User: How does this starting design, a 69-residue minibinder, sit on its target, an HTH-type transcriptional regulator?

Target: MSLSDKNFSFVMHCGEMGSRWGFNRTIGQMCGLLIITKNPMTANQIAESLSISRGNVSMGIKELQSWQLIKVQHIPGDRKEYYAPAGDIWDMANRVFEERKKREVEPTLSLLRDNLLDTASNEDELYAQKQMGEIHNLLETVTKWSSELQRLTPEQLNKLMKLGSGIGKVIDLKDKIFKKE

Starting design: HDGGDGDDDIRNYGLFFMLQMDYFNAFRDYRRAGLDPRSTDADVRRAARNDIKAAKVLLEFLKLLRRLM

Backbone model:
């Protein structure tokens, strides 16, 4: 099965965005392919469409299943497994957020908090411990507020953004913070 | 497919999601730098600064949303 030029470009872009979402390029491409393809796909069909090895597809399927981003379908009398998205793209975004928070952020915040309980033995260590505490409080607050606000639907979020006229301000601030380093 | 509302919904949610992913990526890089015995103190400080920057950007977006709620 060959992809149109526009569909191929979308799939390649999903590979780049998947890296930003915490996946490798191949997993991002597989996800994008399954999203735009009307019918569920077998592992062989995925491998052919992306021109990648069946081994890479098998590993990508396991990863996507572990994130609850794809589901398997069985056709009676057919021993092959067929794969499809396990919800709409907003469900998938929520699952990515929650899995990364659980796997990467919460355990790390817990470790940082435990490290802050160590006794400082001099003024340099005490100053450093105070700075680390302030950083940890920032990161905890941001994580907590992100989790609370991730429950908003796209429609609810957009409604709030229209009331506040805030999107331009956030973009400007991002540029200021990252460009001034 | 209301061009104004539908496009804004996707754009604003996409911005929020990407700010969160940027924060998580910077957080992951900071954690990796801290755990890697090959990392220098400068490597760890750079990763921490990047994480703080990403957190500050996300925090400003979160403040806007909470003020409107």
């Amino acid at each position: 099965m060959s992809l149109s030029d526009k569909n191929f470009s979308f799939v390649m872009h999903c590979g780049e965005m998947g890296s930003r979402w915490g996946f490798n390029r191949t997993i991002g491409q597989m996800c994008g392919l399954l999203i735009i393809t009307k019918n569920p796909m077998t592992a062989n069909q995925i491998a052919e469409s992306l021109s990648i090895s069946r081994g890479n597809v098998s590993m990508g399927i396991k990863e996507l299943q572990s994130w609850q981003l794809i589901k398997v379908q069985h056709i009676p009398g057919d021993r092959k497994e067929y794969y499809a998205p396990a919800g709409d793209i907003w469900d998938m975004a929520n699952r990515v957020f929650e899995e990364r928070k659980k796997r990467e952020v919460e355990p790390t915040l817990s470790l940082l908090r435990d490290n802050l309980l160590d006794t400082a033995s001099n003024e340099d260590e005490l100053y450093a411990q105070k700075q680390m505490g302030e950083i940890h409080n920032l990161l905890e607050t941001v994580t907590k507020w992100s989790s609370e606000l991730q429950r908003l639907t796209p429609e609810q979020l957009n409604k709030l953004m229209k009331l506040g006229s805030g999107i331009g301000k956030v973009i400007d601030l991002k540029d200021k913070i990252f460009k001034k380093e | 497919h209301d061009g104004g509302d539908g496009d804004d919904d996707i754009r604003n949610y996409g911005l929020f999601f990407m700010l969160q992913m940027d924060y998580f990526n910077a957080f992951r890089d900071y954690r990796r730098a801290g755990l890697d015995p090959r990392s220098t103190d400068a490597d760890v400080r750079r990763a921490a600064r990047n994480d703080i920057k990403a957190a500050k950007v996300l925090l400003e977006f979160l403040k806007l949303l909470r003020r409107l709620m």

Model: Every structure and outcome here is computed, not measured. The binder's first helix lays aromatic side chains against target residues including Trp21, Trp90, Phe97 and Leu157. Its second, rich in leucine, covers the target's Val142, Trp145, Leu149 and Met161.

User: The first step gives the binder tyrosine in place of Gln20, lysine in place of Ile52 and serine in place of Met69. On the target, Gln20 touches Phe97 and Gln150, Ile52 meets Ile135, and Met69 meets Leu149 and Leu160. What happens?

Model: Predicted affinity is far lower, with no reliable pose to show which mutation matters. The start remains the working design.

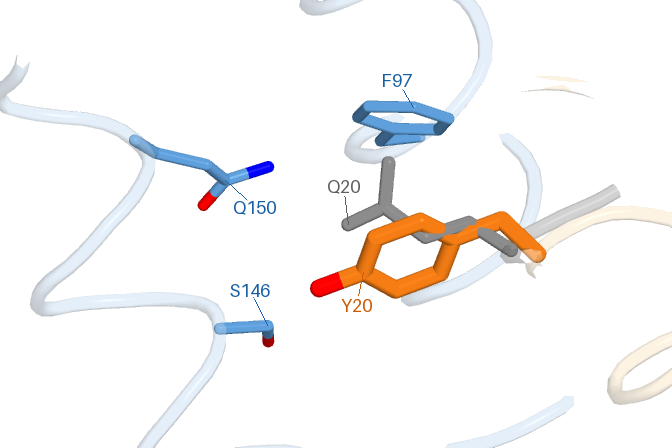
Tyrosine (orange) in place of Gln20 (gray), with target residues Phe97, Ser146 and Gln150 (blue). Throughout, dashed lines are the polar contacts of just the one model drawn; the text follows the consensus of the predictions, so the two can differ.

User: What about isoleucine in place of Phe16, which rests against the target's Leu149, Gln150 and Leu157?

Model: Predicted binding is reduced. Isoleucine reaches only Leu157, suggesting that it cannot span the patch as the ring does.

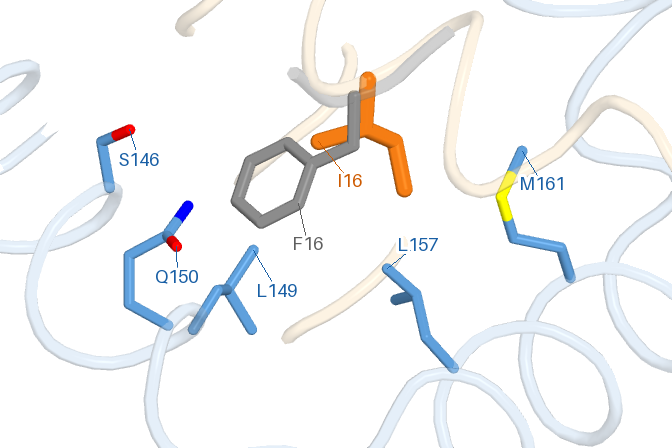
Isoleucine in place of Phe16, near target Leu149, Gln150 and Leu157.

User: Next come valine in place of Asn12, arginine in place of Ile52 and alanine in place of Leu68. On the target, Asn12 hydrogen-bonds to Asn158, Ile52 meets Ile135, and Leu68 touches Leu160, Leu163 and Gly164.

Model: This set is expected to reduce affinity. Valine cannot keep the hydrogen bond, arginine only grazes Ile135, and alanine retains just Leu160. The binder's Tyr23 also loses its hydrogen bonds. Any of these could contribute.

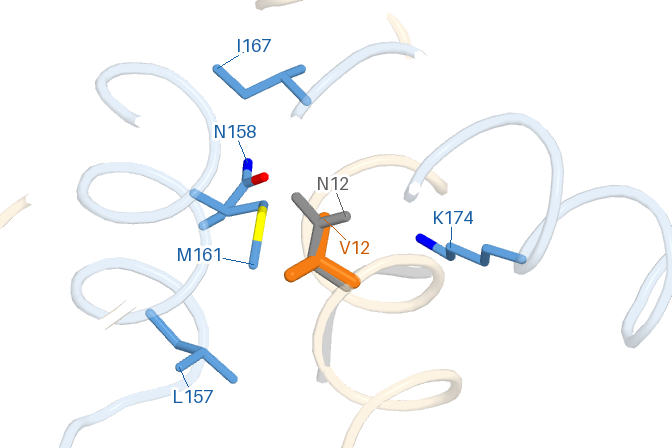
Valine in place of Asn12, near target Leu157, Asn158 and Met161.

User: And serine alone in place of Ile52, beside the target's Ile135?

Model: Predicted binding is greatly reduced, and no dependable pose emerges. This position probably needs a hydrophobic side chain, which also fits the lysine and arginine variants.

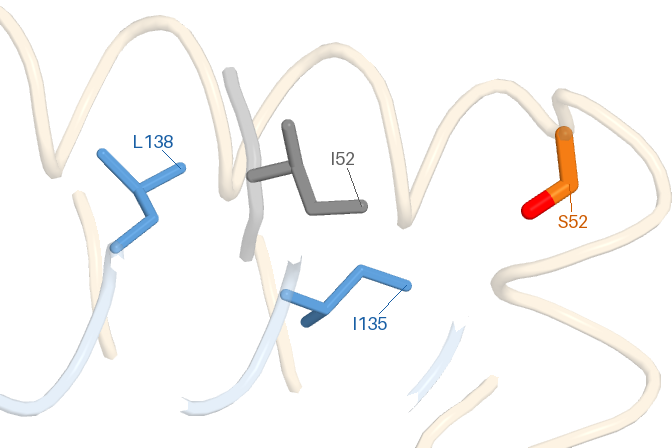
Serine in place of Ile52, overlaid on the working design's pose beside target Ile135 and Leu138.

User: How does tyrosine fare in place of Phe61, which contacts the target's Met161 and Val170?

Model: It is computed to be strongly unfavorable. The binder's placement is uncertain, but the added hydroxyl may be costly to bury among nonpolar side chains.

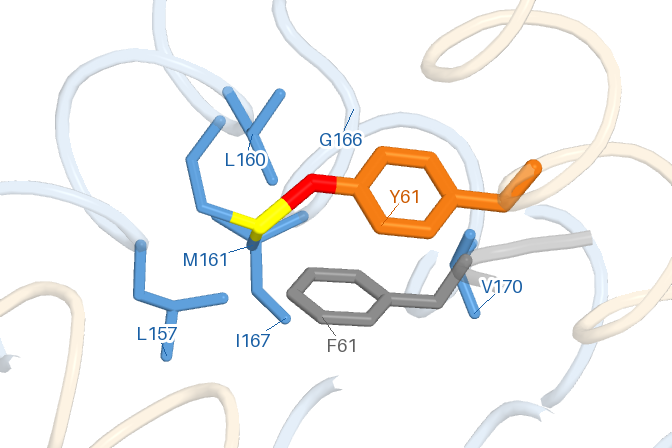
Tyrosine in place of Phe61, near target Leu157, Met161 and Val170.

User: What of serine in place of Leu62, which nestles among the target's Val142, Trp145, Ser146 and Leu149?

Model: Predicted affinity is lower. Serine keeps only Trp145, so the small polar group probably leaves a hydrophobic hollow unfilled.

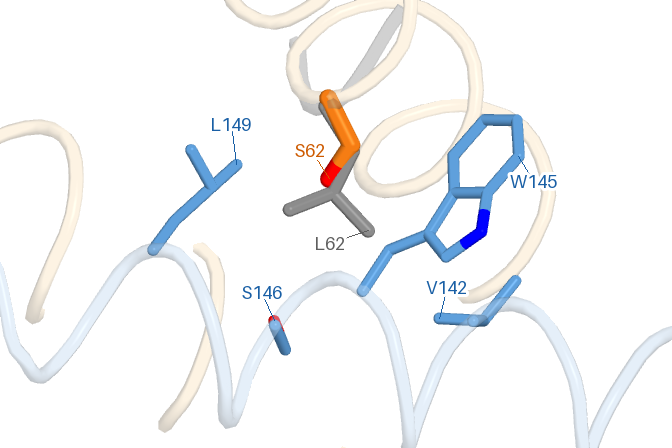
Serine in place of Leu62, near target Val142, Trp145 and Leu149.

User: This step puts asparagine in place of Asp5, alanine in place of Lys63 and glutamine in place of Arg66. Asp5 forms a salt bridge with target Lys162, Lys63 grazes target Trp145, and Arg66 lies on that tryptophan while pairing with target Glu148.

Model: Together they are expected to reduce affinity sharply. No trustworthy pose results. Losing the salt bridges is a plausible cause, though no mutation is isolated.

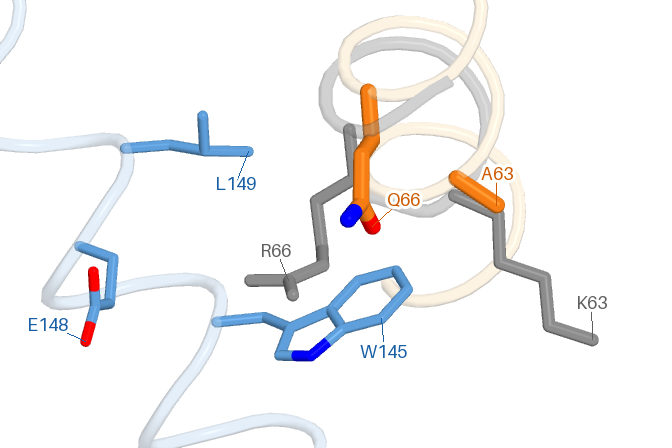
Glutamine in place of Arg66 and alanine in place of Lys63, near target Trp145 and Glu148.

User: Now take alanine in place of Asp9, isoleucine in place of Leu64 and alanine in place of Leu65. On the target, Asp9 touches Pro154, Glu155 and Asn158, Leu64 meets Gly166, and Leu65 contacts Leu149, Leu157, Leu160 and Met161.

Model: Predicted binding is improved, and this becomes the working design. Ala9 still touches Pro154 and Asn158, Ile64 adds Met161, and Ala65 keeps Leu149. Removing a negative charge beside Glu155 may relieve repulsion, but the credit belongs to the set.

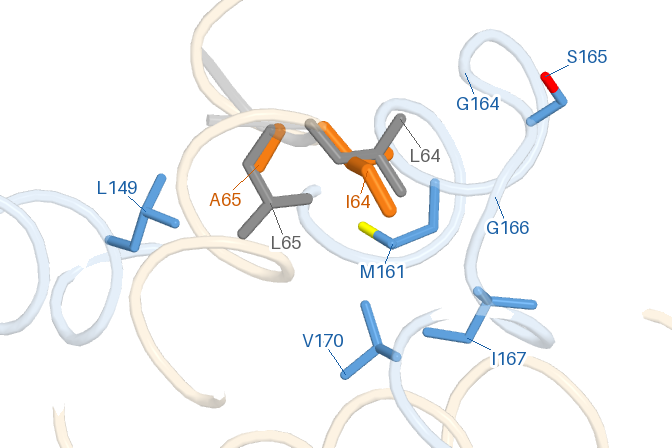
Alanine in place of Leu65 and isoleucine in place of Leu64, near target Leu149, Met161 and Gly166.

User: What about methionine in place of Ile10, which now only brushes the target's Trp90?

Model: Predicted binding is essentially unchanged. Methionine lies more fully against Trp90, apparently to little effect, and Ile10 stays.

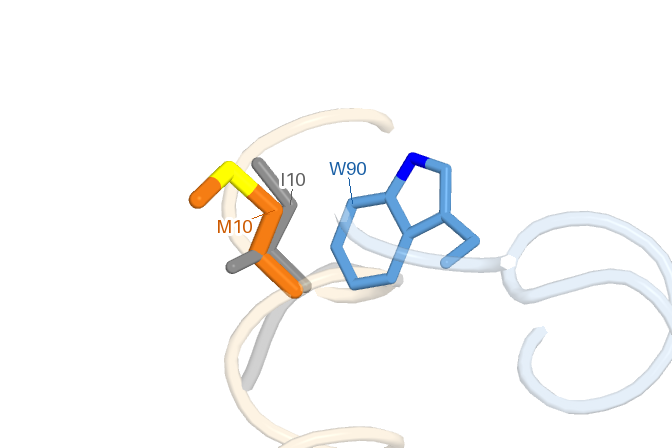
Methionine in place of Ile10, beside target Trp90.

User: And isoleucine in place of Leu58, which leans on the target's Val142?

Model: Predicted affinity is much lower. Isoleucine still touches Val142, and the contacts do not explain so large a drop. Branching close to the backbone may suit this helical site poorly.

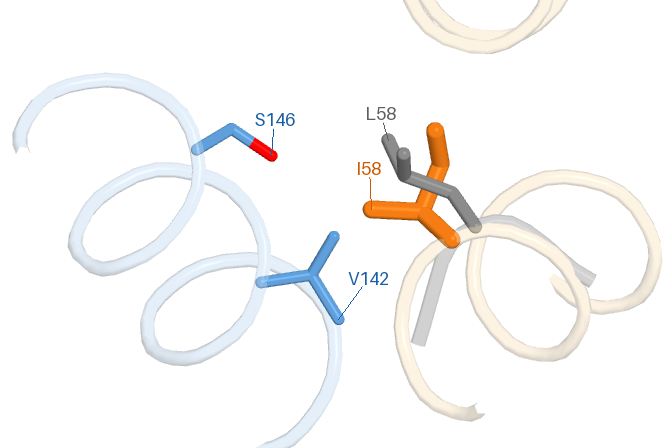
Isoleucine in place of Leu58, near target Val142 and Ser146.

User: How about alanine in place of Lys56, which skims the target's Leu138 and Leu173?

Model: This leaves predicted binding about the same, so Lys56 stays. Alanine still skims Leu173, and the lysine seems to contribute little.

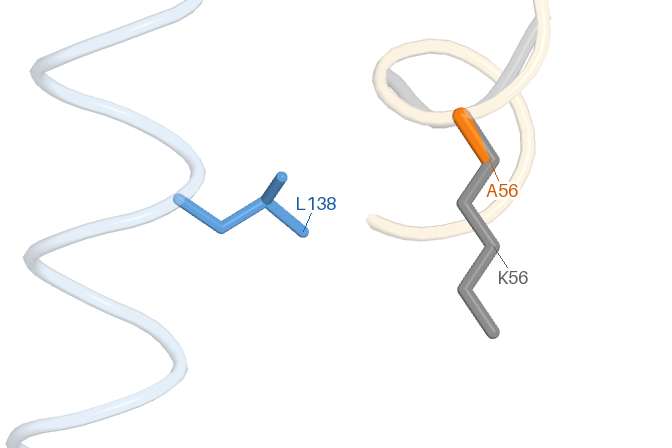
Alanine in place of Lys56, beside target Leu138.

User: Consider valine in place of Phe16, arginine in place of Ala55 and leucine in place of Met69. On the target, Phe16 now spans Ser146, Leu149, Gln150 and Leu157, Ala55 grazes Leu139 and Val142, and Met69 meets Leu160.

Model: The combination is computed to be highly unfavorable. Val16 touches only target Leu157 and Met161, Arg55 reaches target Leu138, and Leu69 shifts to target Leu152. Losing the ring probably matters, as with isoleucine, though the other mutations may contribute.

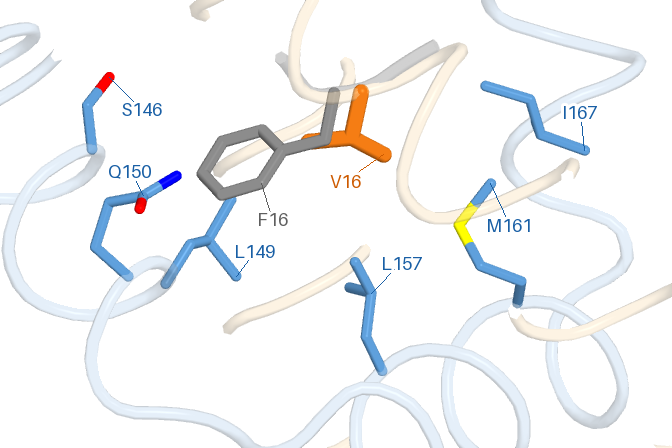
Valine in place of Phe16, near target Leu149, Leu157 and Met161.

User: What follows from leucine in place of Arg31, glutamine in place of Ala54 and phenylalanine in place of Leu62? On the target, Arg31 lightly touches Arg103, Glu104 and Thr108, Ala54 brushes Phe178, and Leu62 sits against Val142, Trp145 and Leu149.

Model: Predicted binding is sharply reduced, without a credible pose. Phenylalanine might crowd the leucine's hollow, but its effect cannot be separated from the others.

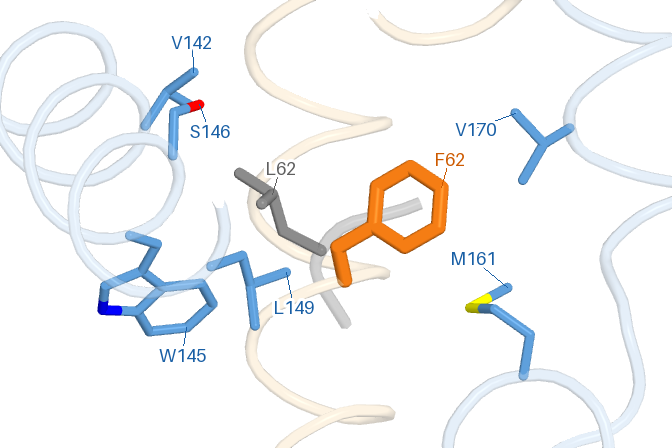
Phenylalanine in place of Leu62, overlaid on the working design's pose near target Val142, Trp145 and Leu149.

User: What does alanine in place of Leu68 do alone? The leucine now contacts the target's Leu160 and Leu163.

Model: It is expected to enhance affinity, and it joins the working design. Alanine touches the same residues, so the contacts offer no explanation. Its earlier appearance in an unfavorable trio shows how little a combined result says about each member.

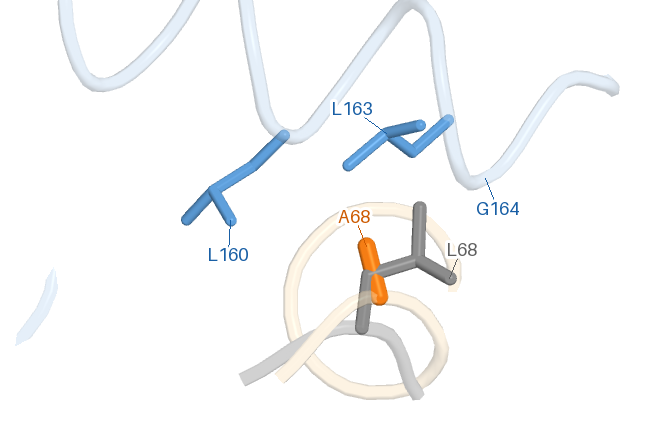
Alanine in place of Leu68, near target Leu160, Leu163 and Gly164.

User: And leucine in place of Asp51, which scarcely reaches the target's Leu139?

Model: Predicted affinity is higher, so this is carried forward too. Leucine settles against Leu139, probably a better partner for that nonpolar side chain than a carboxylate. Elsewhere, binder Tyr30 gains contact with target Thr108, and binder Arg67 with target Gly164 and Ile167.

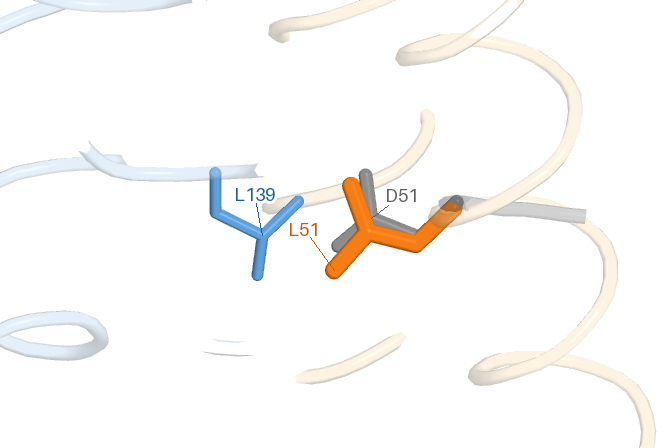
Leucine in place of Asp51, beside target Leu139.

User: What about aspartate in place of Phe16, which still spans the target's Ser146, Leu149, Gln150 and Leu157?

Model: Predicted binding is greatly reduced. Aspartate retains only Leu157. Like isoleucine and valine, it seems too short for the patch, and it also brings a charge near the leucines.

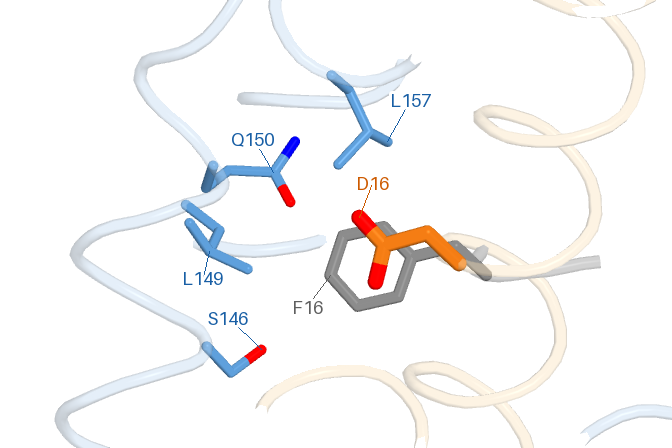
Aspartate in place of Phe16, near target Ser146, Leu149, Gln150 and Leu157.

User: Which design is best overall?

Model: It carries alanine in place of Asp9, Leu65 and Leu68, leucine in place of Asp51, and isoleucine in place of Leu64. Its predicted affinity is far higher than the start's, and its interface is modelled with confidence.

Final design: HDGGDGDDAIRNYGLFFMLQMDYFNAFRDYRRAGLDPRSTDADVRRAARNLIKAAKVLLEFLKIARRAM

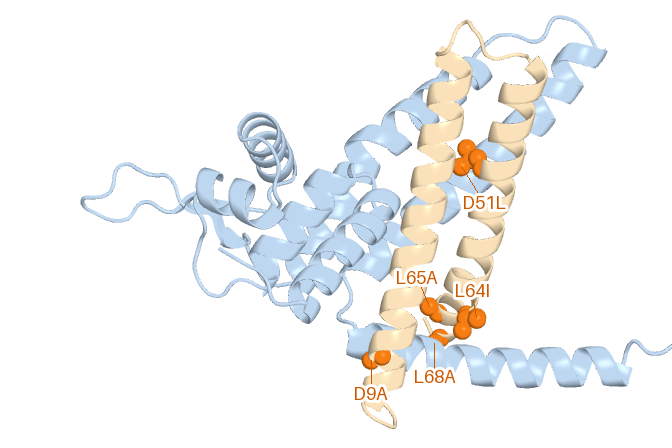
The final complex, with the target pale blue, the binder pale orange and side chains that differ from the start as orange spheres.

User: So what does this target want from a binder?

Model: The predictions favor closely fitted hydrophobic side chains. Single mutations support the binder's phenylalanines at 16 and 61, leucines at 51, 58 and 62, and isoleucine at 52, mostly facing the target from Ile135 to Met161. Alanine is favored at binder position 68, while Ala9, Ile64 and Ala65 are supported only as a group.

The binder's Tyr13, Phe17, Tyr23, Phe24 and Phe27 form a broad aromatic face in the model, though no step tests them. Its Asp5 and Arg66 salt bridges and its Asn12 and Gln20 hydrogen bonds look worth keeping, on the weaker evidence of combined mutations.

The predictions argue against removing the ring at binder position 16 or placing small polar groups at 52 or 62. Even conservative mutations, such as tyrosine at 61 or isoleucine at 58, can cost much of the predicted affinity.